Q: The target is a DUF6299 domain-containing protein: MRVSTRRLTVTALSALAAATAFTAPADARSHENSISVQEVGHISEDGHVTLYGTYACAPSSPRGVQIQLTLAQDATRLGFGGEEAVCDGREHDWSASASLELVDVHPGAAGAQARLQAASLNSGFGVRVSYLAQAERDIVLEEKHR

The starting design is an antibody Fv: VH: QVQLQESGPGLVKPSETLSLTCTVSGFSVSFYDLHWVRQAPGKGLEWLGVIFGSGKTKYNTPFTSRLTISVDTSKNQFSLKLSSVTAADTAVYYCARSIFTSPRHWGQGTLVTVSS VL: EIVLTQSPDFQSVTPKEKVTITCRASQSVSDFLHWYQQKPDQSPKLLIKHATVLVSGIPSRFSGSGSGTDFTLTINSLEAEDAATYYCQQSNRYPWTFGQGTKLEIK

Modelled complex:
Amino acid sequence: MRVSTRRLTVTALSALAAATAFTAPADARSHENSISVQEVGHISEDGHVTLYGTYACAPSSPRGVQIQLTLAQDATRLGFGGEEAVCDGREHDWSASASLELVDVHPGAAGAQARLQAASLNSGFGVRVSYLAQAERDIVLEEKHR
Amino acid sequence: QVQLQESGPGLVKPSETLSLTCTVSGFSVSFYDLHWVRQAPGKGLEWLGVIFGSGKTKYNTPFTSRLTISVDTSKNQFSLKLSSVTAADTAVYYCARSIFTSPRHWGQGTLVTVSS
Amino acid sequence: EIVLTQSPDFQSVTPKEKVTITCRASQSVSDFLHWYQQKPDQSPKLLIKHATVLVSGIPSRFSGSGSGTDFTLTINSLEAEDAATYYCQQSNRYPWTFGQGTKLEIK
């Protein structure tokens, strides 16, 4: 039985899932691009997955650097994100959420990839994607109650 | 630390079933994508299939009628059965665990010879 | 099924030289293309993941480039221990597939 699954970049539902971050001061990292993924992600009662992490990118970075996520579980791959990064050489927190309404993702072991990427226009015919940083990690998806 | 080790008979007769076990340590078979890959002598690598943490499987097209990959969670093992073997199934067989979408942890491999 | 074609099949190279191995996919694999090194009687060892990302513990003389259908593994300043067979592998679609391999010898 083949199930046709569209990759949809569904909704930036997360208005401000205000991080419960106690504000740690952002550390300056003036010349390295980096991105990380937190080991634990969450599935909410209303059927959204949220991933977390940190990133940094140099002020000399191209305009429009975005954070792009891919979640993999079983044969399922879910792409989401697209928030613009702040490239000031300092470390920042990121979080990103996606609806699970159209995909089979469940609590338990999963894999995540995060990318800092920029698109540039090449001669009017193409979009060139360049990756400033990438990370991938085994993660665990946990149910978040409340 | 993550370790995988293949075991099973090194010699199998034509038309019989090749049966291998991969014993793992440092992780639970229930939570990771686990692969079988083989390599005929002097030839390249051939992906056979995967069993996911959910228990679902995917097999390479030529093997869909002959291959079964399964998990025994009580022994922390996963296994391969390949039915109706011929000399073309002579190979070194590897088990592997992937991180995200690339196999990173491999067993050392076990040679299985199909011969009368 | 996505076919990966490597070039060359075999190369004999002088130490300290730069080596380039290519992998071409029959259809786009985005950046889900990985490179392995295999020495005789050993299991494959992951060198480069996602086309360009050097795996922790792999020497920096190894690098990868490309996306879509055309990919390159580069070894700068080849060392004797780099004599091995090199494989590309795609994970963009099931079934996963490997290139036919490139055997590298040191002269």

Where do they meet?

A: The site spans several target strands and nearby loops. Small target residues, including A72, G111 and A112, lie among acidic D74, E136 and D138 and basic R77 and R115. Numbering runs sequentially along each chain, and antibody residues are marked VH or VL. All structures and outcomes here are computed predictions, untested by experiment.

Q: What does VH F100W do in CDR-H3?

A: It is predicted to bind far worse. The phenylalanine rests against target T70, A72, G111, A112, Q113 and E136, whereas the mutant has no reliable placement. The larger indole probably fits this patch poorly.

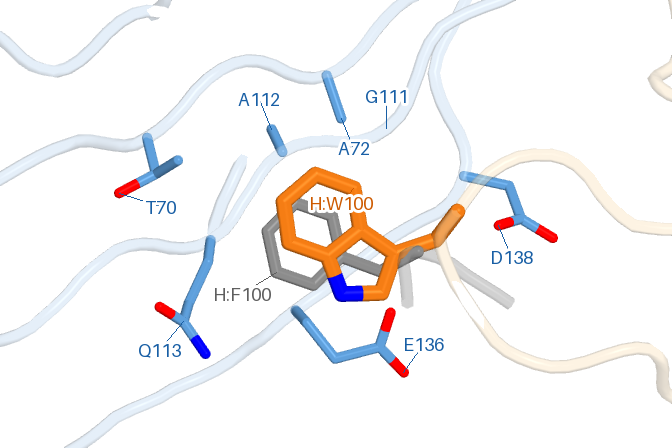
VH F100W, with the old side chain gray, the new one orange, and target residues including A72, G111 and Q113 blue. Each close-up shows one of several predicted models, with close polar atoms joined by dashes; the discussion ignores those that don't recur across predictions.

Q: What about VH D33E with VL S91F?

A: Predicted affinity is much lower. VH D33 in CDR-H1 has no stable target contact, while VL S91 in CDR-L3 makes a backbone hydrogen bond with target R77. With both enlarged, the binding pose is uncertain. Crowding is plausible, but neither mutation can be blamed alone.

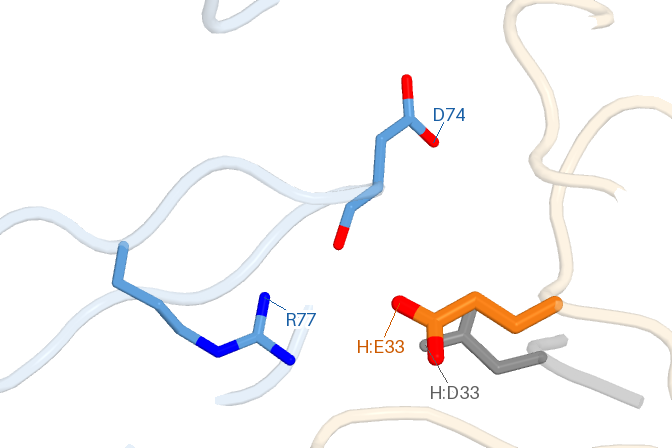
VH D33E with target D74 and R77.

Q: And VH T101R with VL S91I?

A: This mutant comes out far behind in the prediction. VH T101 in CDR-H3 only grazes target R77, the partner of VL S91, and no dependable pose remains after the change. Arginine might repel target R77, or isoleucine might crowd the loop.

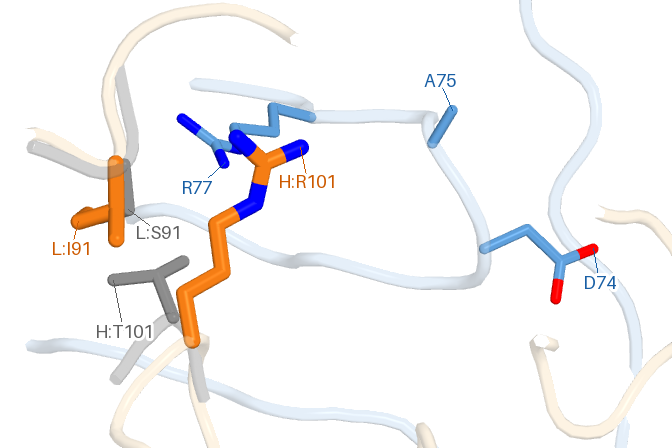
VH T101R and VL S91I overlaid on the earlier design's pose, with target D74, A75 and R77.

Q: How does VH F100N fare?

A: It is expected to reduce affinity sharply. The ring's broad packing gives way to an uncertain pose. Small, polar asparagine probably cannot cover the same surface, so alongside tryptophan it suggests a narrow size preference.

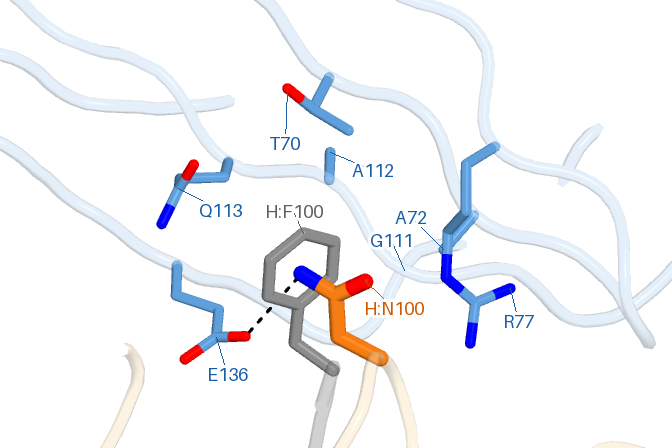
VH F100N with target residues including T70, A72 and Q113.

Q: What happens with VH F31Y and VL Y94H?

A: The pair is predicted to bind worse. VH F31 in CDR-H1 lies against target A109, and VL Y94 in CDR-L3 against target A75. The mutant cannot be placed reliably. More polar rings may suit these alanines less well, though their separate effects are unknown.

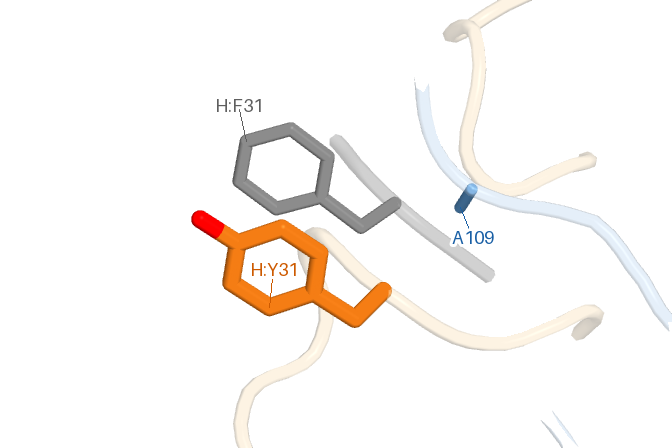
VH F31Y with target A109.

Q: What about VH T101Y?

A: Predicted affinity is much higher, making this the best design so far. Where threonine only brushes target R77, tyrosine packs against both it and target A72. VL F32 also settles against target R77, and VL N92 gains a hydrogen bond to it, although the VL S91 backbone bond is lost. The new ring probably fills open space and helps enclose the arginine.

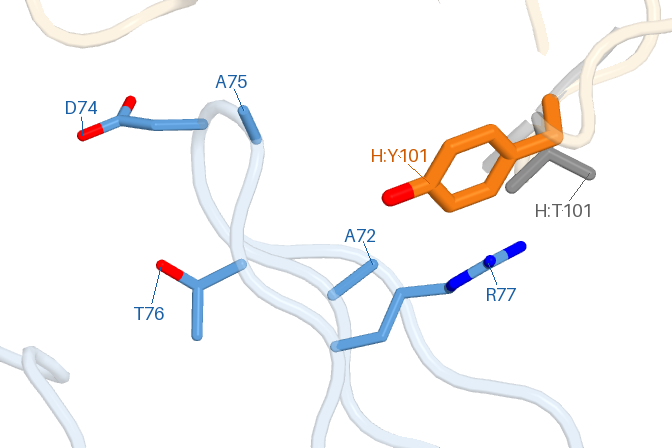
VH T101Y with target residues including A72 and R77.

Q: With VH Y101 carried forward, what does VH R97Y do?

A: It falls far behind in the prediction. VH R97 in CDR-H3, initially salt-bridged to target D138, only just reaches it in the best design so far. Tyrosine leaves the pose unresolved. That faint contact hardly explains so large a drop, but the positive charge or the loop's shape may matter.

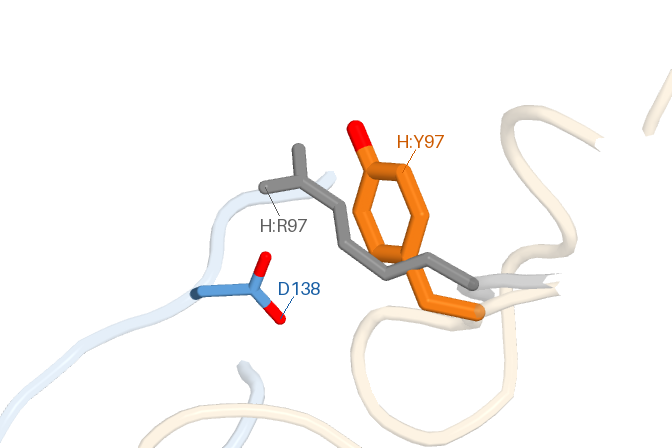
VH R97Y overlaid on the earlier design's pose, with target D138.

Q: And VH K56R in CDR-H2?

A: It is predicted to bind much worse. The lysine, initially paired with target D104, forms a salt bridge with target D74 in the best design so far. Arginine keeps the charge yet yields no trustworthy pose, perhaps because its broad, flat tip fits poorly here.

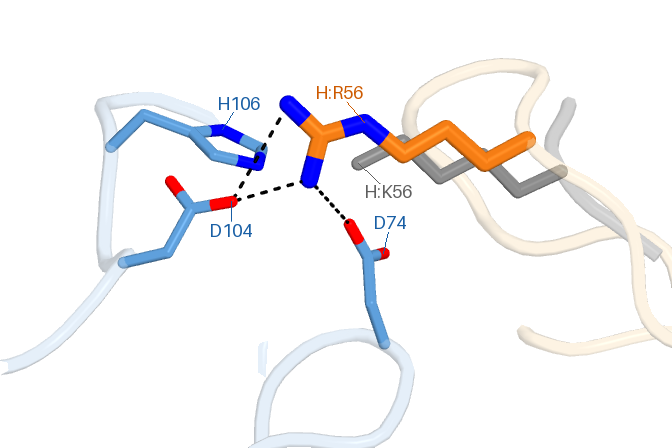
VH K56R with target D74, D104 and H106.

Q: What does VH Y101D do?

A: It is expected to reduce affinity greatly. Packing against target A72 and R77 is replaced by a negative charge near target E136. VH F100 also loses target G111, while target R77 loses its packing with VL F32 and a hydrogen bond with VL N92. Repulsion and the missing ring probably both contribute.

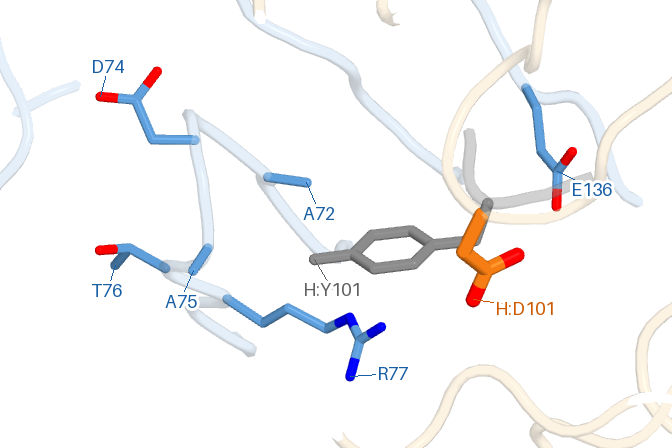
VH Y101D with target residues including A72, R77 and E136.

Q: How about VH F52V with VH R97S?

A: Predicted affinity is far lower. VH F52 in CDR-H2 covers target D74 and A75, and VH R97 skims target D138, but the mutant has no well-defined pose. Valine offers less surface and serine lacks the charge, so either or both could be responsible.

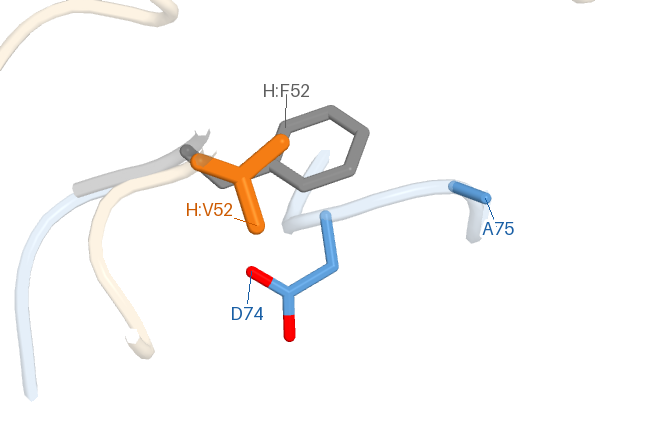
VH F52V overlaid on the earlier design's pose, with target D74 and A75.

Q: What about VH Y32H in CDR-H1?

A: It comes out ahead in the prediction and joins VH Y101 in the best design so far. Like tyrosine, histidine packs against target D138, but it adds a hydrogen bond, and VH R97 regains its salt bridge to that aspartate. The smaller ring may let both partners reach the carboxylate.

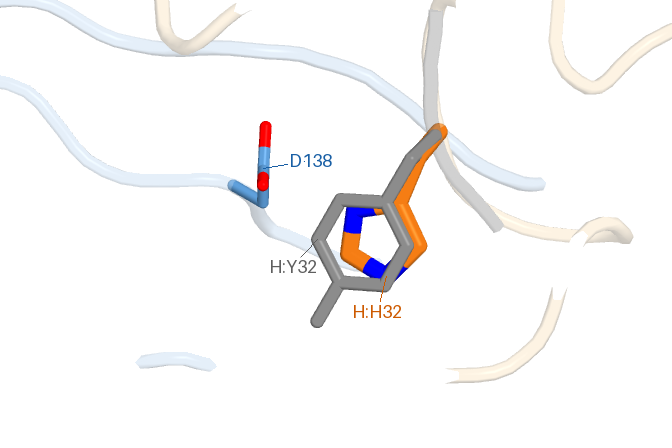
VH Y32H with target D138.

Q: And VH F100I with VL N92D in CDR-L3?

A: Together they are predicted to bind far worse. Isoleucine keeps target A72, A112 and E136 and adds a backbone hydrogen bond with target R77, but gives up target T70, G111 and Q113. VL D92 loses the asparagine's hydrogen bond to target R77 and makes no lasting contact, despite its complementary charge.

Nearby, VH Y101 shifts from target A72 to Q113, VL F32 leaves target R77, and framework residue VL K49 loses its salt bridge with target E136. New hydrogen bonds from VL H50 to target E136 and VL Y94 to target R77 apparently do not compensate. Each mutation's share is unclear.

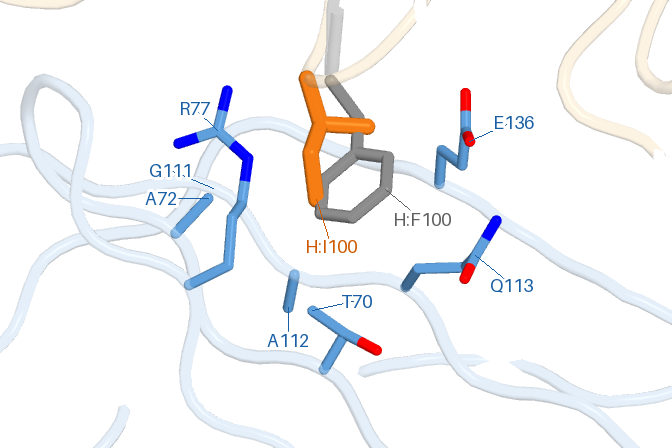
VH F100I with target residues including A72, R77, A112 and E136.

Q: What happens with VH F31L and VL F32Y?

A: The pair is expected to enhance affinity, and both are carried forward. VH L31 only brushes target A109 and V140, where phenylalanine packs against the alanine. VL Y32 in CDR-L1 keeps the ring against target R77 and adds a hydrogen bond to it. That bond is a plausible source of the gain, but no mutant isolates it.

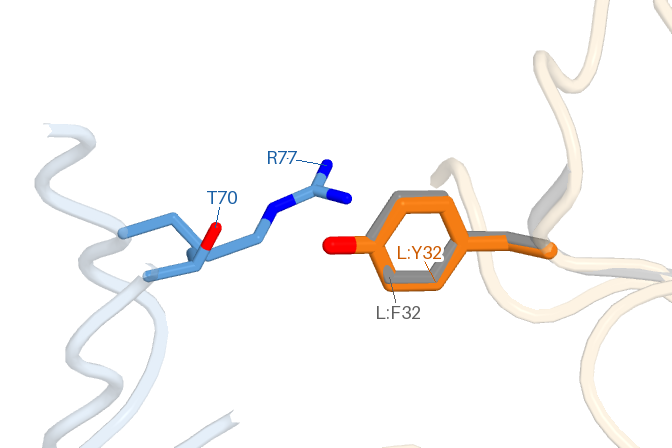
VL F32Y with target T70 and R77.

Q: What does VH L31R do?

A: Predicted affinity is about the same, so leucine stays. Arginine turns a glancing touch of target V140 into packing, while VH I99 in CDR-H3 loses its contact with target R137. The two effects may cancel.

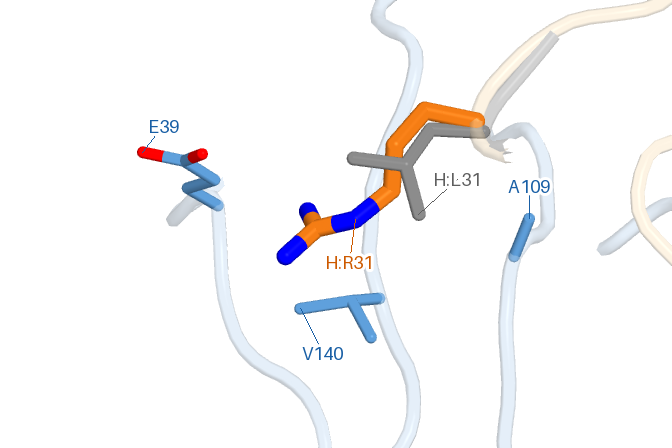
VH L31R with target E39, A109 and V140.

Q: And VH R97K?

A: It comes out roughly level in the prediction, and arginine is kept. Both side chains form the salt bridge with target D138, suggesting that a positive charge with enough reach matters more here than its exact shape.

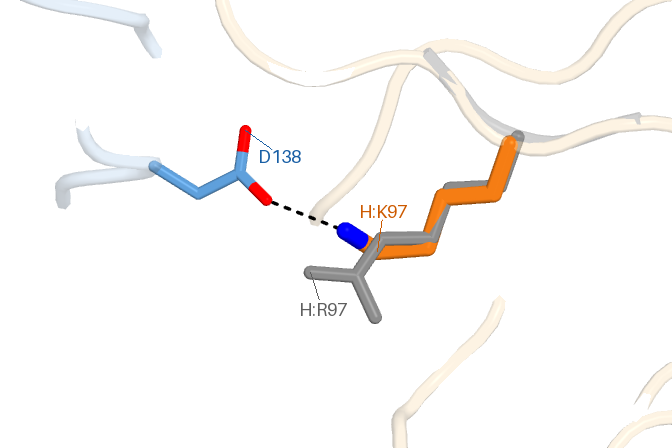
VH R97K with target D138.

Q: Which design is best overall?

A: The one carrying VH F31L, VH Y32H, VH T101Y and VL F32Y, which is predicted to bind far better than the start and has a confidently modelled interface. Its sequence is: VH: QVQLQESGPGLVKPSETLSLTCTVSGFSVSLHDLHWVRQAPGKGLEWLGVIFGSGKTKYNTPFTSRLTISVDTSKNQFSLKLSSVTAADTAVYYCARSIFYSPRHWGQGTLVTVSS VL: EIVLTQSPDFQSVTPKEKVTITCRASQSVSDYLHWYQQKPDQSPKLLIKHATVLVSGIPSRFSGSGSGTDFTLTINSLEAEDAATYYCQQSNRYPWTFGQGTKLEIK

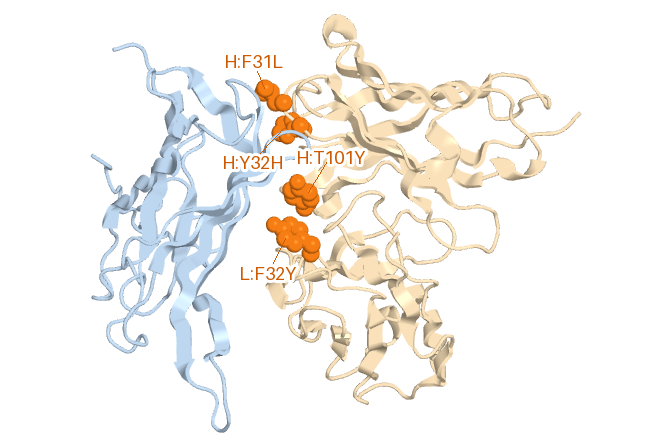
The whole final complex, with the target pale blue, the binder pale orange, and side chains that differ from the start as orange spheres.

Q: What does this target want from a binder?

A: The predictions favor an aromatic pair in CDR-H3: phenylalanine at VH 100 over the small strand residues, and tyrosine at VH 101 against target A72 and R77. That arginine is best met by rings and neutral hydrogen-bond partners, including VL Y32 and VL N92.

Target D138 favors histidine at VH 32 with arginine or lysine at VH 97, while target D74 favors lysine at VH 56, alongside packing from VH F52 and a hydrogen bond from VH S54. Salt bridges from VL D31 to target R115 and VL K49 to target E136 also appear, though no mutant changes those positions. VH 31 accepts leucine or arginine.

The predictions argue against tryptophan or asparagine at VH 100, aspartate at VH 101, tyrosine at VH 97 and arginine at VH 56. Bulky residues at VL 91, aspartate at VL 92, valine at VH 52 and isoleucine at VH 100 also look unfavorable, although that evidence comes only from paired mutations.